Researcher: The starting design is a nanobody against a bacterial cytoplasmic protein, with both chains numbered sequentially rather than by an antibody scheme.

Target: MKQKLLFLVFTDDACRQNHAFMYALECHALGHKVRLILEGPATACLNRLAEGGNFSQLFKRAKDSGLLEGACKTASGGCSTNEKDRDVAKIAGKEGLRLISDLDGHAGIGRFVESGYQIMIF

Starting nanobody: QVQLQESGGGLVQPGGSLRLSCAASGFTSSIYVMRWYRQAPGEEREFVAFIRLIDGDTNYADSVKGRFTISRDNGKNTLYLQMNSLKPEDTAVYFCVADRVLEPLSWGQGTQVTVSS

Backbone model:
């Protein structure tokens, strides 16, 4: 039976971020409807796209499969950590990733609950 | 270990149509998604469309929605891209791609589509 799954990723741990994407892709391959939102510290995973490694490939596949609902706007608007030339929100824009702010500047999940999504939090 | 061969490209006038084909062979049983990408001269490869094989679910880039249709034949290893209302900006090499989750993507050699008066 086709399920609806929302992967809500908060963790700043790279291994857990990788697994969230792997599980999202696995569930998508099984025929489920899958969406993924980046929240809190996890929005910084966009900085890992420059590394060009395994995470970049997972991210691109999720994006090109339509799984990426977006990233929390408030969490993504922070300053660059060590260099003023990097901004998570700018990377999100470059990648065409929506910045979601429908819950007082944050990414709300209510519309997914109302639509019968199971929520997977990482 | 998946081999992909595109065909059906060519020269067409604006407003015209083309149907691209992609024959898949080799270890095809684990392919879960087939995709089309395209690359115009001097540009990066661009996503065009995908089809999920288990249920036929599809998605398209905004630039081609309503004009292009991805499909496949019943139970066979052939992927199609029907391209209608072609525009000069659709000129590119079109690549067929097989996605076997967590494996490197398998790419075809590409077929040239040229839309020109």
């Amino acid at each position: 039976m086709k399920q609806k799954l929302l992967f809500l990723v908060f963790t700043d741990d790279a291994c857990r971020q990788n697994h969230a994407f792997m599980y999202a892709l696995e569930c998508h391959a099984l025929g489920h409807k899958v969406r993924l939102i980046l929240e809190g510290p996890a929005t910084a995973c966009l900085n890992r796209l420059a590394e060009g490694g395994n995470f970049s490939q997972l991210f691109k596949r999720a994006k090109d499969s339509g799984l990426l609902e977006g990233a929390c706007k408030t969490a993504s608007g922070g300053c660059s950590t060590n260099e003023k030339d990097r901004d998570v929100a700018k990377i999100a824009g470059k990648e065409g990733l929506r910045l979601i702010s429908d819950l007082d500047g944050h990414a709300g999940i209510g519309r997914f609950v109302e639509s019968g999504y199971q929520i997977m939090i990482f | 270990q998946v081999q992909l061969q595109e065909s059906g490209g060519g020269l067409v006038q604006p407003g015209g149509s083309l149907r691209l084909s992609c024959a898949a062979s080799g270890f095809t049983s684990s392919i879960y998604v087939m995709r089309w990408y395209r690359q115009a001269p001097g540009e990066e490869r661009e996503f065009v469309a995908f089809i999920r094989l288990i249920d036929g679910d599809t998605n398209y880039a905004d630039s081609v929605k309503g004009r292009f249709t991805i499909s496949r034949d019943n139970g066979k290893n052939t992927l199609y891209l029907q391209m209608n209302s072609l525009k000069p900006e659709d000129t590119a090499v079109y690549f067929c791609v097989a996605d076997r989750v967590l494996e490197p993507l398998s790419w075809g050699q590409g077929t040239q589509v040229t839309v020109s008066s």

How does it sit?

Modeller: Mainly against two helical stretches of the target. At one, the binder's Y32 touches A29 and its L102 touches M22, while its R52 hydrogen-bonds to H28 and the backbone of H32. At the other, the binder's R35, Y37, F47 and F50 gather around D64 and S65, and its E103 and L105 meet R61. These structures and all the binding effects, however plausible, are computed rather than measured.

Researcher: Should I worry that R52→K, in CDR2, might wreck binding?

Modeller: Yes, binding is predicted to be far worse. R52 lies against the target's H28 and G31, where a helix gives way to a loop, and hydrogen-bonds to the H28 side chain and the backbones of H28 and H32. The mutant has no reliable pose. Lysine keeps the charge but lacks arginine's flat, branched tip, so charge alone seems insufficient.

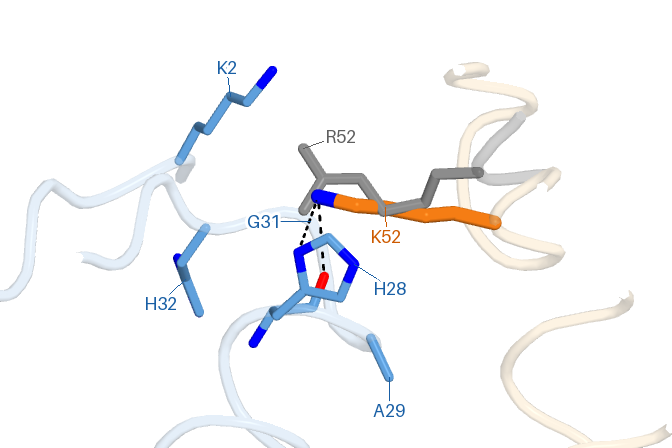
R52→K near the target's H28, G31 and H32, with the old side chain gray, the new one orange and target residues blue. These views use one predicted model apiece and draw its polar contacts as dashes; some don't hold up in repeat predictions, and the text doesn't count them.

Researcher: Would R52→N count as a downgrade?

Modeller: Yes, a large predicted downgrade, with no dependable placement on the target. Asparagine can donate hydrogen bonds, but it is much shorter and probably cannot reach the backbone that arginine holds. The start remains the working design.

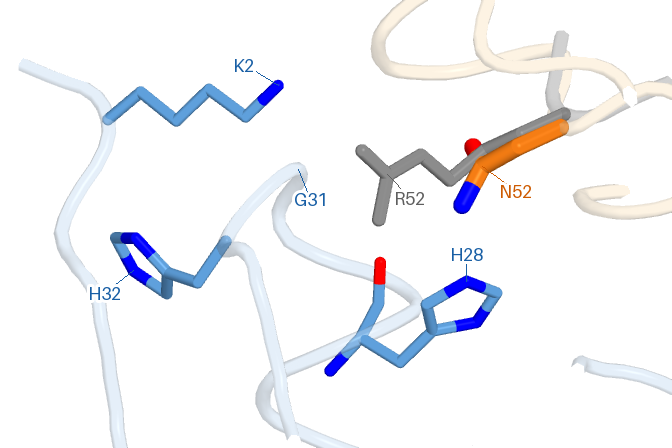
R52→N laid onto the earlier design's pose, near the target's H28, G31 and H32.

Researcher: What would you expect D55→N, in the same loop, to do?

Modeller: Probably weaken binding. D55 only grazes the target's K2 and G31, and N55 grazes just G31. The binder's V101 gains contact with the target's E26, but the mutant still falls behind. Losing a negative charge near K2 may matter, though such faint contacts explain little.

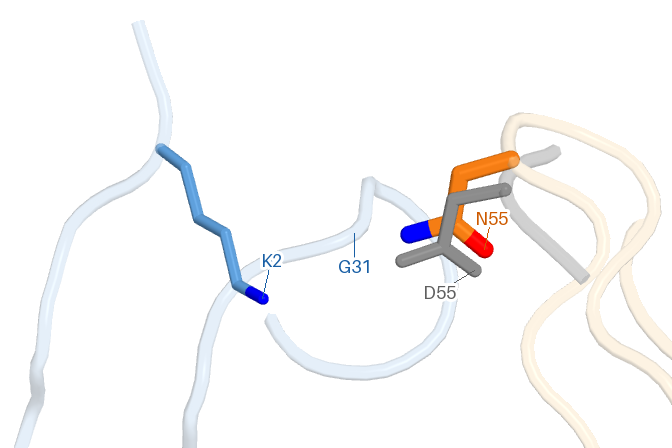
D55→N beside the target's K2 and G31.

Researcher: Is binding lower or higher after R35→Q with P104→D?

Modeller: Much lower in the prediction, and the pose becomes uncertain. R35, in CDR1, hydrogen-bonds to the target's S65 and the backbone of D64, which the shorter, neutral glutamine may not manage. P104 makes no lasting contact, but proline could be shaping CDR3. Either swap could be responsible.

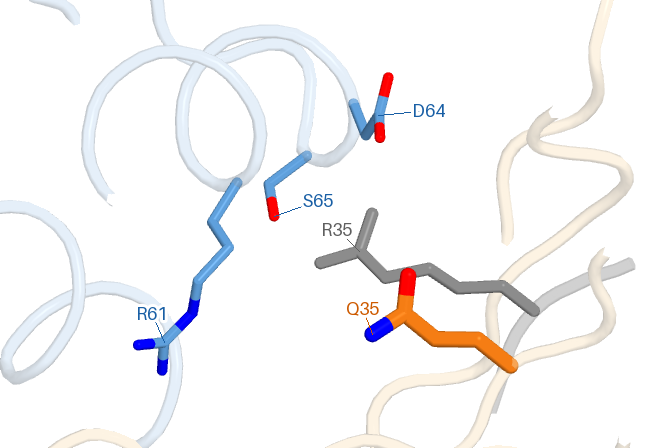
R35→Q near the target's R61, D64 and S65.

Researcher: Could F50→L, in CDR2, damage binding?

Modeller: No, it should enhance it. F50 rests on the target's H28, D64 and S65, whereas leucine touches only S65. The binder's R52 loses its bond to the H28 side chain but keeps its backbone bonds. Meanwhile the binder's N59 gains a hydrogen bond to the D64 backbone, and its V101 meets E26. I infer that the smaller side chain lets its neighbours settle better. This becomes the working design.

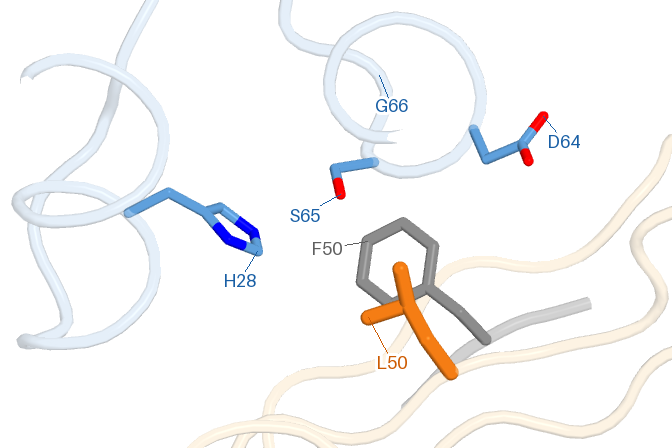
F50→L beside the target's H28, D64, S65 and G66.

Researcher: Is R52→Y a step down from that?

Modeller: Yes, a steep one in the prediction, with no credible pose. Tyrosine would remove a positive charge close to the target's K2, which sounds helpful. But a rigid ring with one hydroxyl is unlikely to reproduce arginine's bonds to the H28 and H32 backbones.

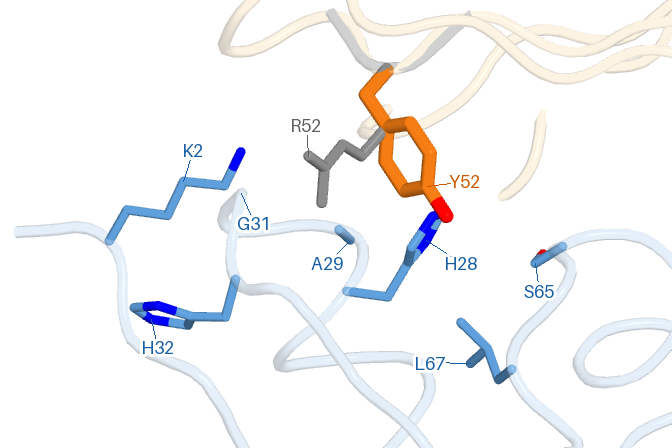
R52→Y laid onto the earlier design's pose, near the target's K2, H28, G31 and H32.

Researcher: What do you expect from R52→S together with D99→E?

Modeller: Probably much weaker binding, and the mutant's position is unresolved. Serine looks too short for arginine's backbone bonds. D99, in CDR3, forms a salt bridge with the target's R61 in the working design, and glutamate keeps that charge but extends it farther. Given the other swaps at 52, serine could explain the whole loss, so glutamate cannot be judged.

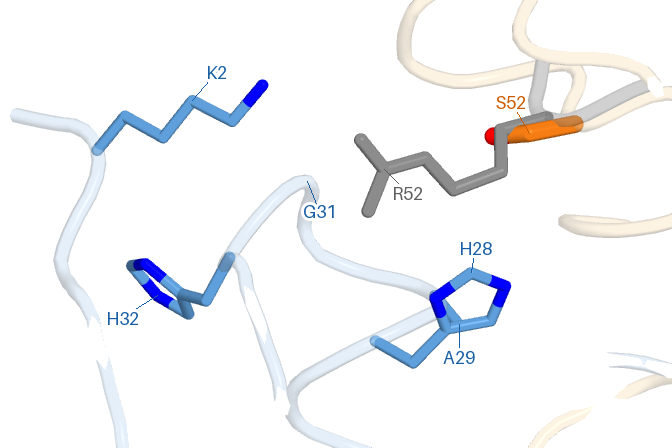
R52→S near the target's H28, G31 and H32.

Researcher: Does binding fall or rise with D99→N and L105→V?

Modeller: It is predicted to fall sharply, leaving no trustworthy pose. Both CDR3 residues meet the target's R61, with D99 pairing with its charge and L105 lying against it. Asparagine removes the charge and valine shortens the nonpolar contact. Both may loosen the hold on R61, but their effects cannot be separated.

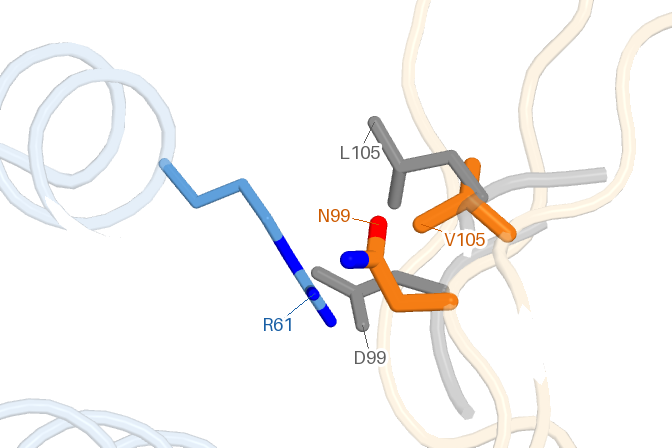
D99→N and L105→V laid onto the earlier design's pose, near the target's R61.

Researcher: Is there reason to fear L102→Y with E103→T, also in CDR3?

Modeller: No, the pair should improve binding. L102 only brushes the target's M22, whereas tyrosine lies against E26 and hydrogen-bonds to it. A ring with a hydroxyl suits glutamate's nonpolar stem and charged tip. E103 has a backbone hydrogen bond to the target's R61, while T103 makes no steady contact here. Tyrosine is the more obvious contributor, though it is not isolated. Both swaps join the working design.

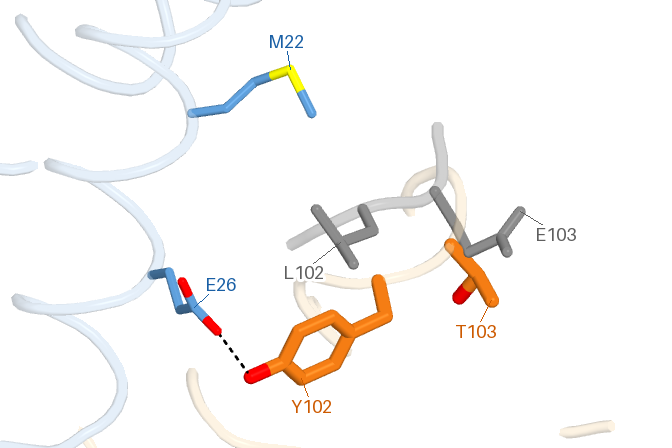
L102→Y and E103→T, with the target's M22 and E26.

Researcher: Should L50→I with Y102→F be considered a downgrade?

Modeller: Yes, a predicted downgrade. Isoleucine still touches the target's S65, and phenylalanine rests on M22 and E26, but without the hydroxyl the E26 hydrogen bond disappears. The binder's N59 also loses its bond to the D64 backbone. New contacts from its V101 to L25 and its T103 backbone to R61 apparently do not compensate. The hydroxyl may matter, but so may the branching at 50.

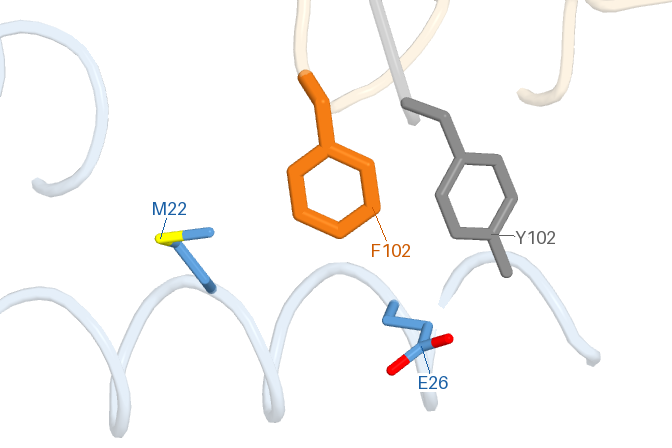
Y102→F beside the target's M22 and E26.

Researcher: What would restoring the original residues, L50→F and Y102→L, do?

Modeller: Probably weaken binding greatly. F50 again covers the target's H28, D64 and S65, the binder's R52 regains its H28 side-chain bond, and its T103 backbone bonds to R61. But L102 touches M22 in place of E26, and the binder loses the contacts from N59 to D64 and from V33 to A29. This mutant is the start plus T103, which suggests that threonine alone does not account for the gains.

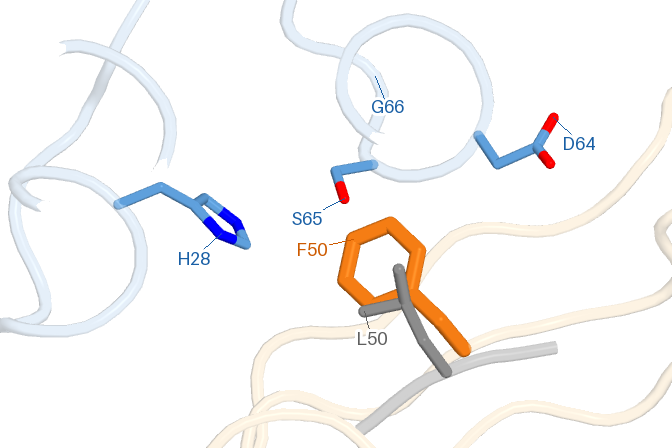
L50→F beside the target's H28, D64, S65 and G66.

Researcher: Is binding lower or higher after R52→Q?

Modeller: Far lower, as modelled, with no convincing arrangement on the target. Glutamine reaches farther than asparagine and can donate hydrogen bonds, yet it is still shorter than arginine and uncharged. The backbone around the target's H28 and H32 seems to need both arginine's reach and its spread of donors.

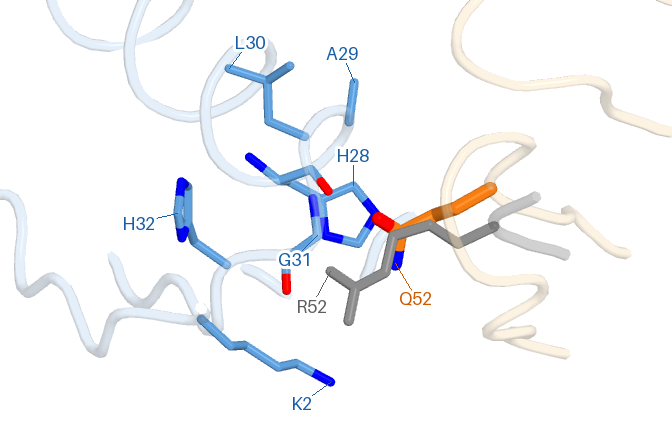
R52→Q near the target's H28, G31 and H32.

Researcher: Should I be concerned about pairing L50→Y with R52→Q?

Modeller: Yes, binding is expected to worsen greatly, and the pose is again undetermined. Tyrosine puts a bulky ring where leucine touches the target's S65, which might crowd the site. However, Q52 alone causes a large loss, so this says little about tyrosine.

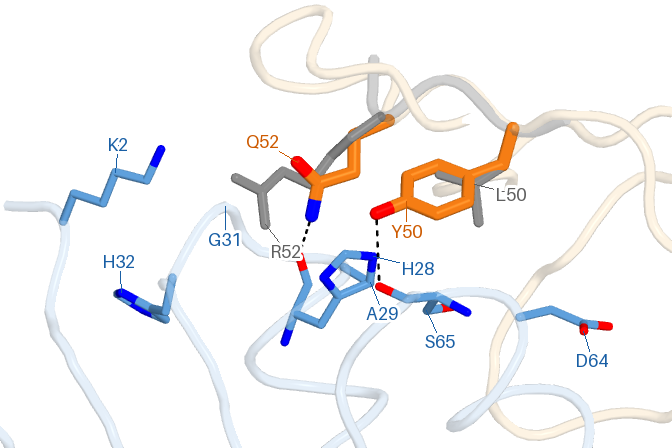
L50→Y and R52→Q near the target's H28, H32, D64 and S65.

Researcher: Is D99→F with Y102→G a step backward?

Modeller: Yes, a long one in the prediction, with no settled pose. Phenylalanine cannot form D99's salt bridge with the target's R61, and glycine removes the side chain that holds the target's E26. CDR3 thus gives up polar links to both helices, and glycine may also make it floppier. The share due to each swap is unknown.

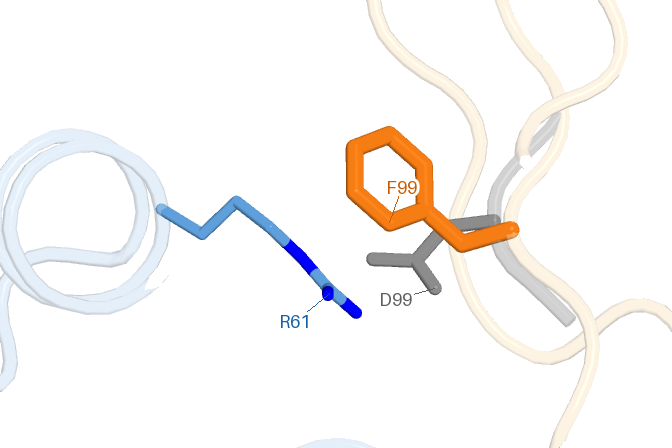
D99→F laid onto the earlier design's pose, near the target's R61.

Researcher: What effect would you expect from Y32→I with N59→H?

Modeller: Probably stronger binding. In CDR1, Y32 rests on the target's A29 and L30, while isoleucine has no steady contact, but the neighbouring I31 now meets L30. In CDR2, H59 trades asparagine's bond to the D64 backbone for contact with the target's S65 and G66, small residues that a flat ring can approach closely. The binder's L50 also reaches H28, its R52 adds a bond to the G31 backbone, and its R35 is no longer close to the like-charged R61. The gain may reflect better seating overall, and neither swap can claim it alone. Both enter the working design.

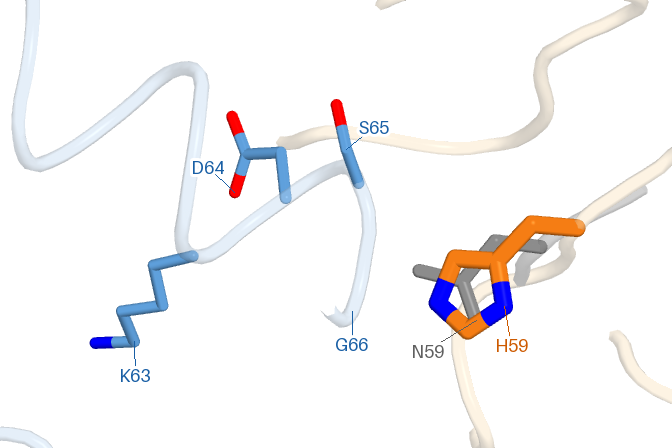
N59→H beside the target's D64, S65 and G66.

Researcher: Does binding go down or up with D99→P and T103→L?

Modeller: Far down in the prediction, and the mutant cannot be placed reliably. Proline removes the salt bridge to the target's R61 and constrains the loop. T103 bonds to R61 through its backbone in the working design, which leucine could in principle also do. That makes proline the likelier cause, though it is not isolated.

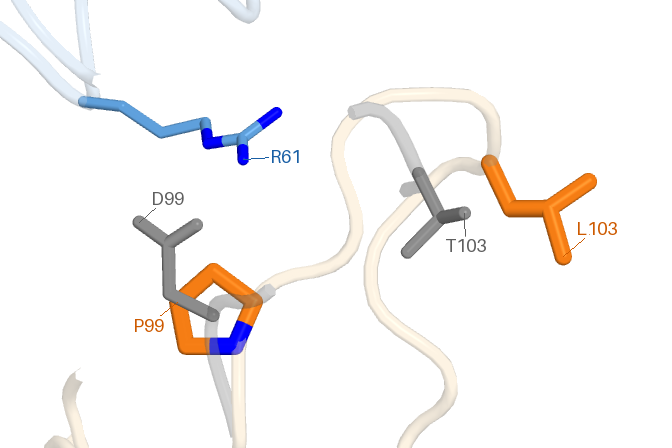
D99→P and T103→L laid onto the earlier design's pose, near the target's R61.

Researcher: Might D57→P, in CDR2, hurt binding?

Modeller: Yes, it is predicted to hurt badly. D57 only skims the target's K2, and proline makes no steady contact. The telling losses lie elsewhere: the binder's I31 leaves L30, its L50 leaves H28, and its R52 loses the bond to the G31 backbone. Proline may distort CDR2 and shift the binder's seating, so even a residue at the edge can matter.

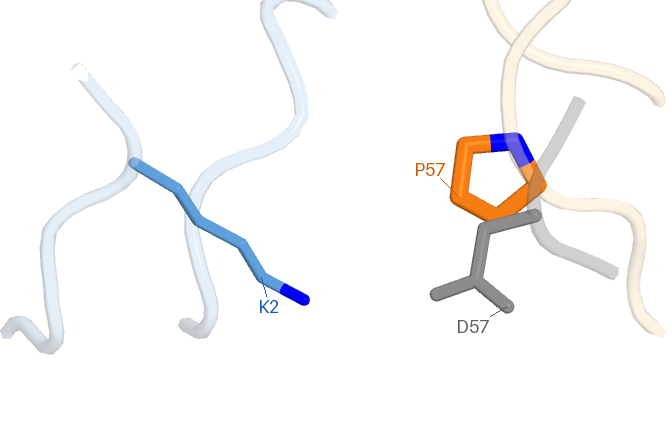
D57→P beside the target's K2.

Researcher: Which design comes out best overall?

Modeller: The one carrying Y32→I, F50→L, N59→H, L102→Y and E103→T. It has a confidently modelled interface and is predicted to bind far better than the start.

Final nanobody: QVQLQESGGGLVQPGGSLRLSCAASGFTSSIIVMRWYRQAPGEEREFVALIRLIDGDTHYADSVKGRFTISRDNGKNTLYLQMNSLKPEDTAVYFCVADRVYTPLSWGQGTQVTVSS

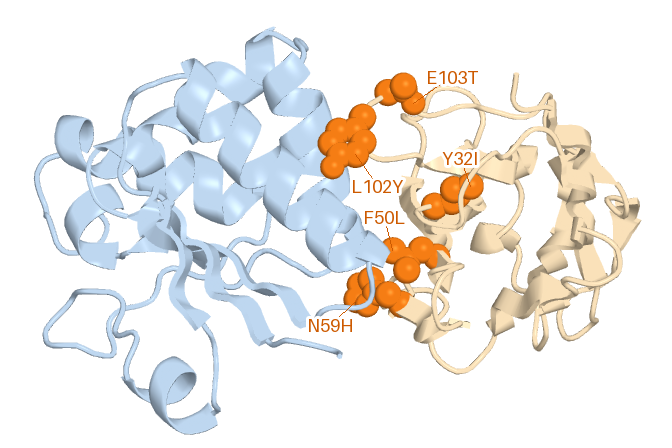
The whole final complex, with the target pale blue, the binder pale orange and the side chains that differ from the start as orange spheres.

Researcher: So what does this target want from a binder?

Modeller: Most clearly, the predictions favor arginine at binder position 52, bonding to the backbone of the target's H28, G31 and H32. No replacement tried there holds a reliable pose, even lysine.

Around the target's D64 and S65, they favor leucine over phenylalanine at 50, alongside R35 and the framework's Y37 and F47, though those last two are never varied. H59 helps in combination with I32. In CDR3, they favor an acidic D99 and a nonpolar L105 at the target's R61, and a hydrogen-bonding ring, Y102, at its E26. The support for R35, D99, Y102 and L105 comes only from paired swaps.

The predictions argue against replacing R52, neutralizing D55 or putting proline at 57, and more tentatively against removing the charge at 99 or the hydroxyl at 102.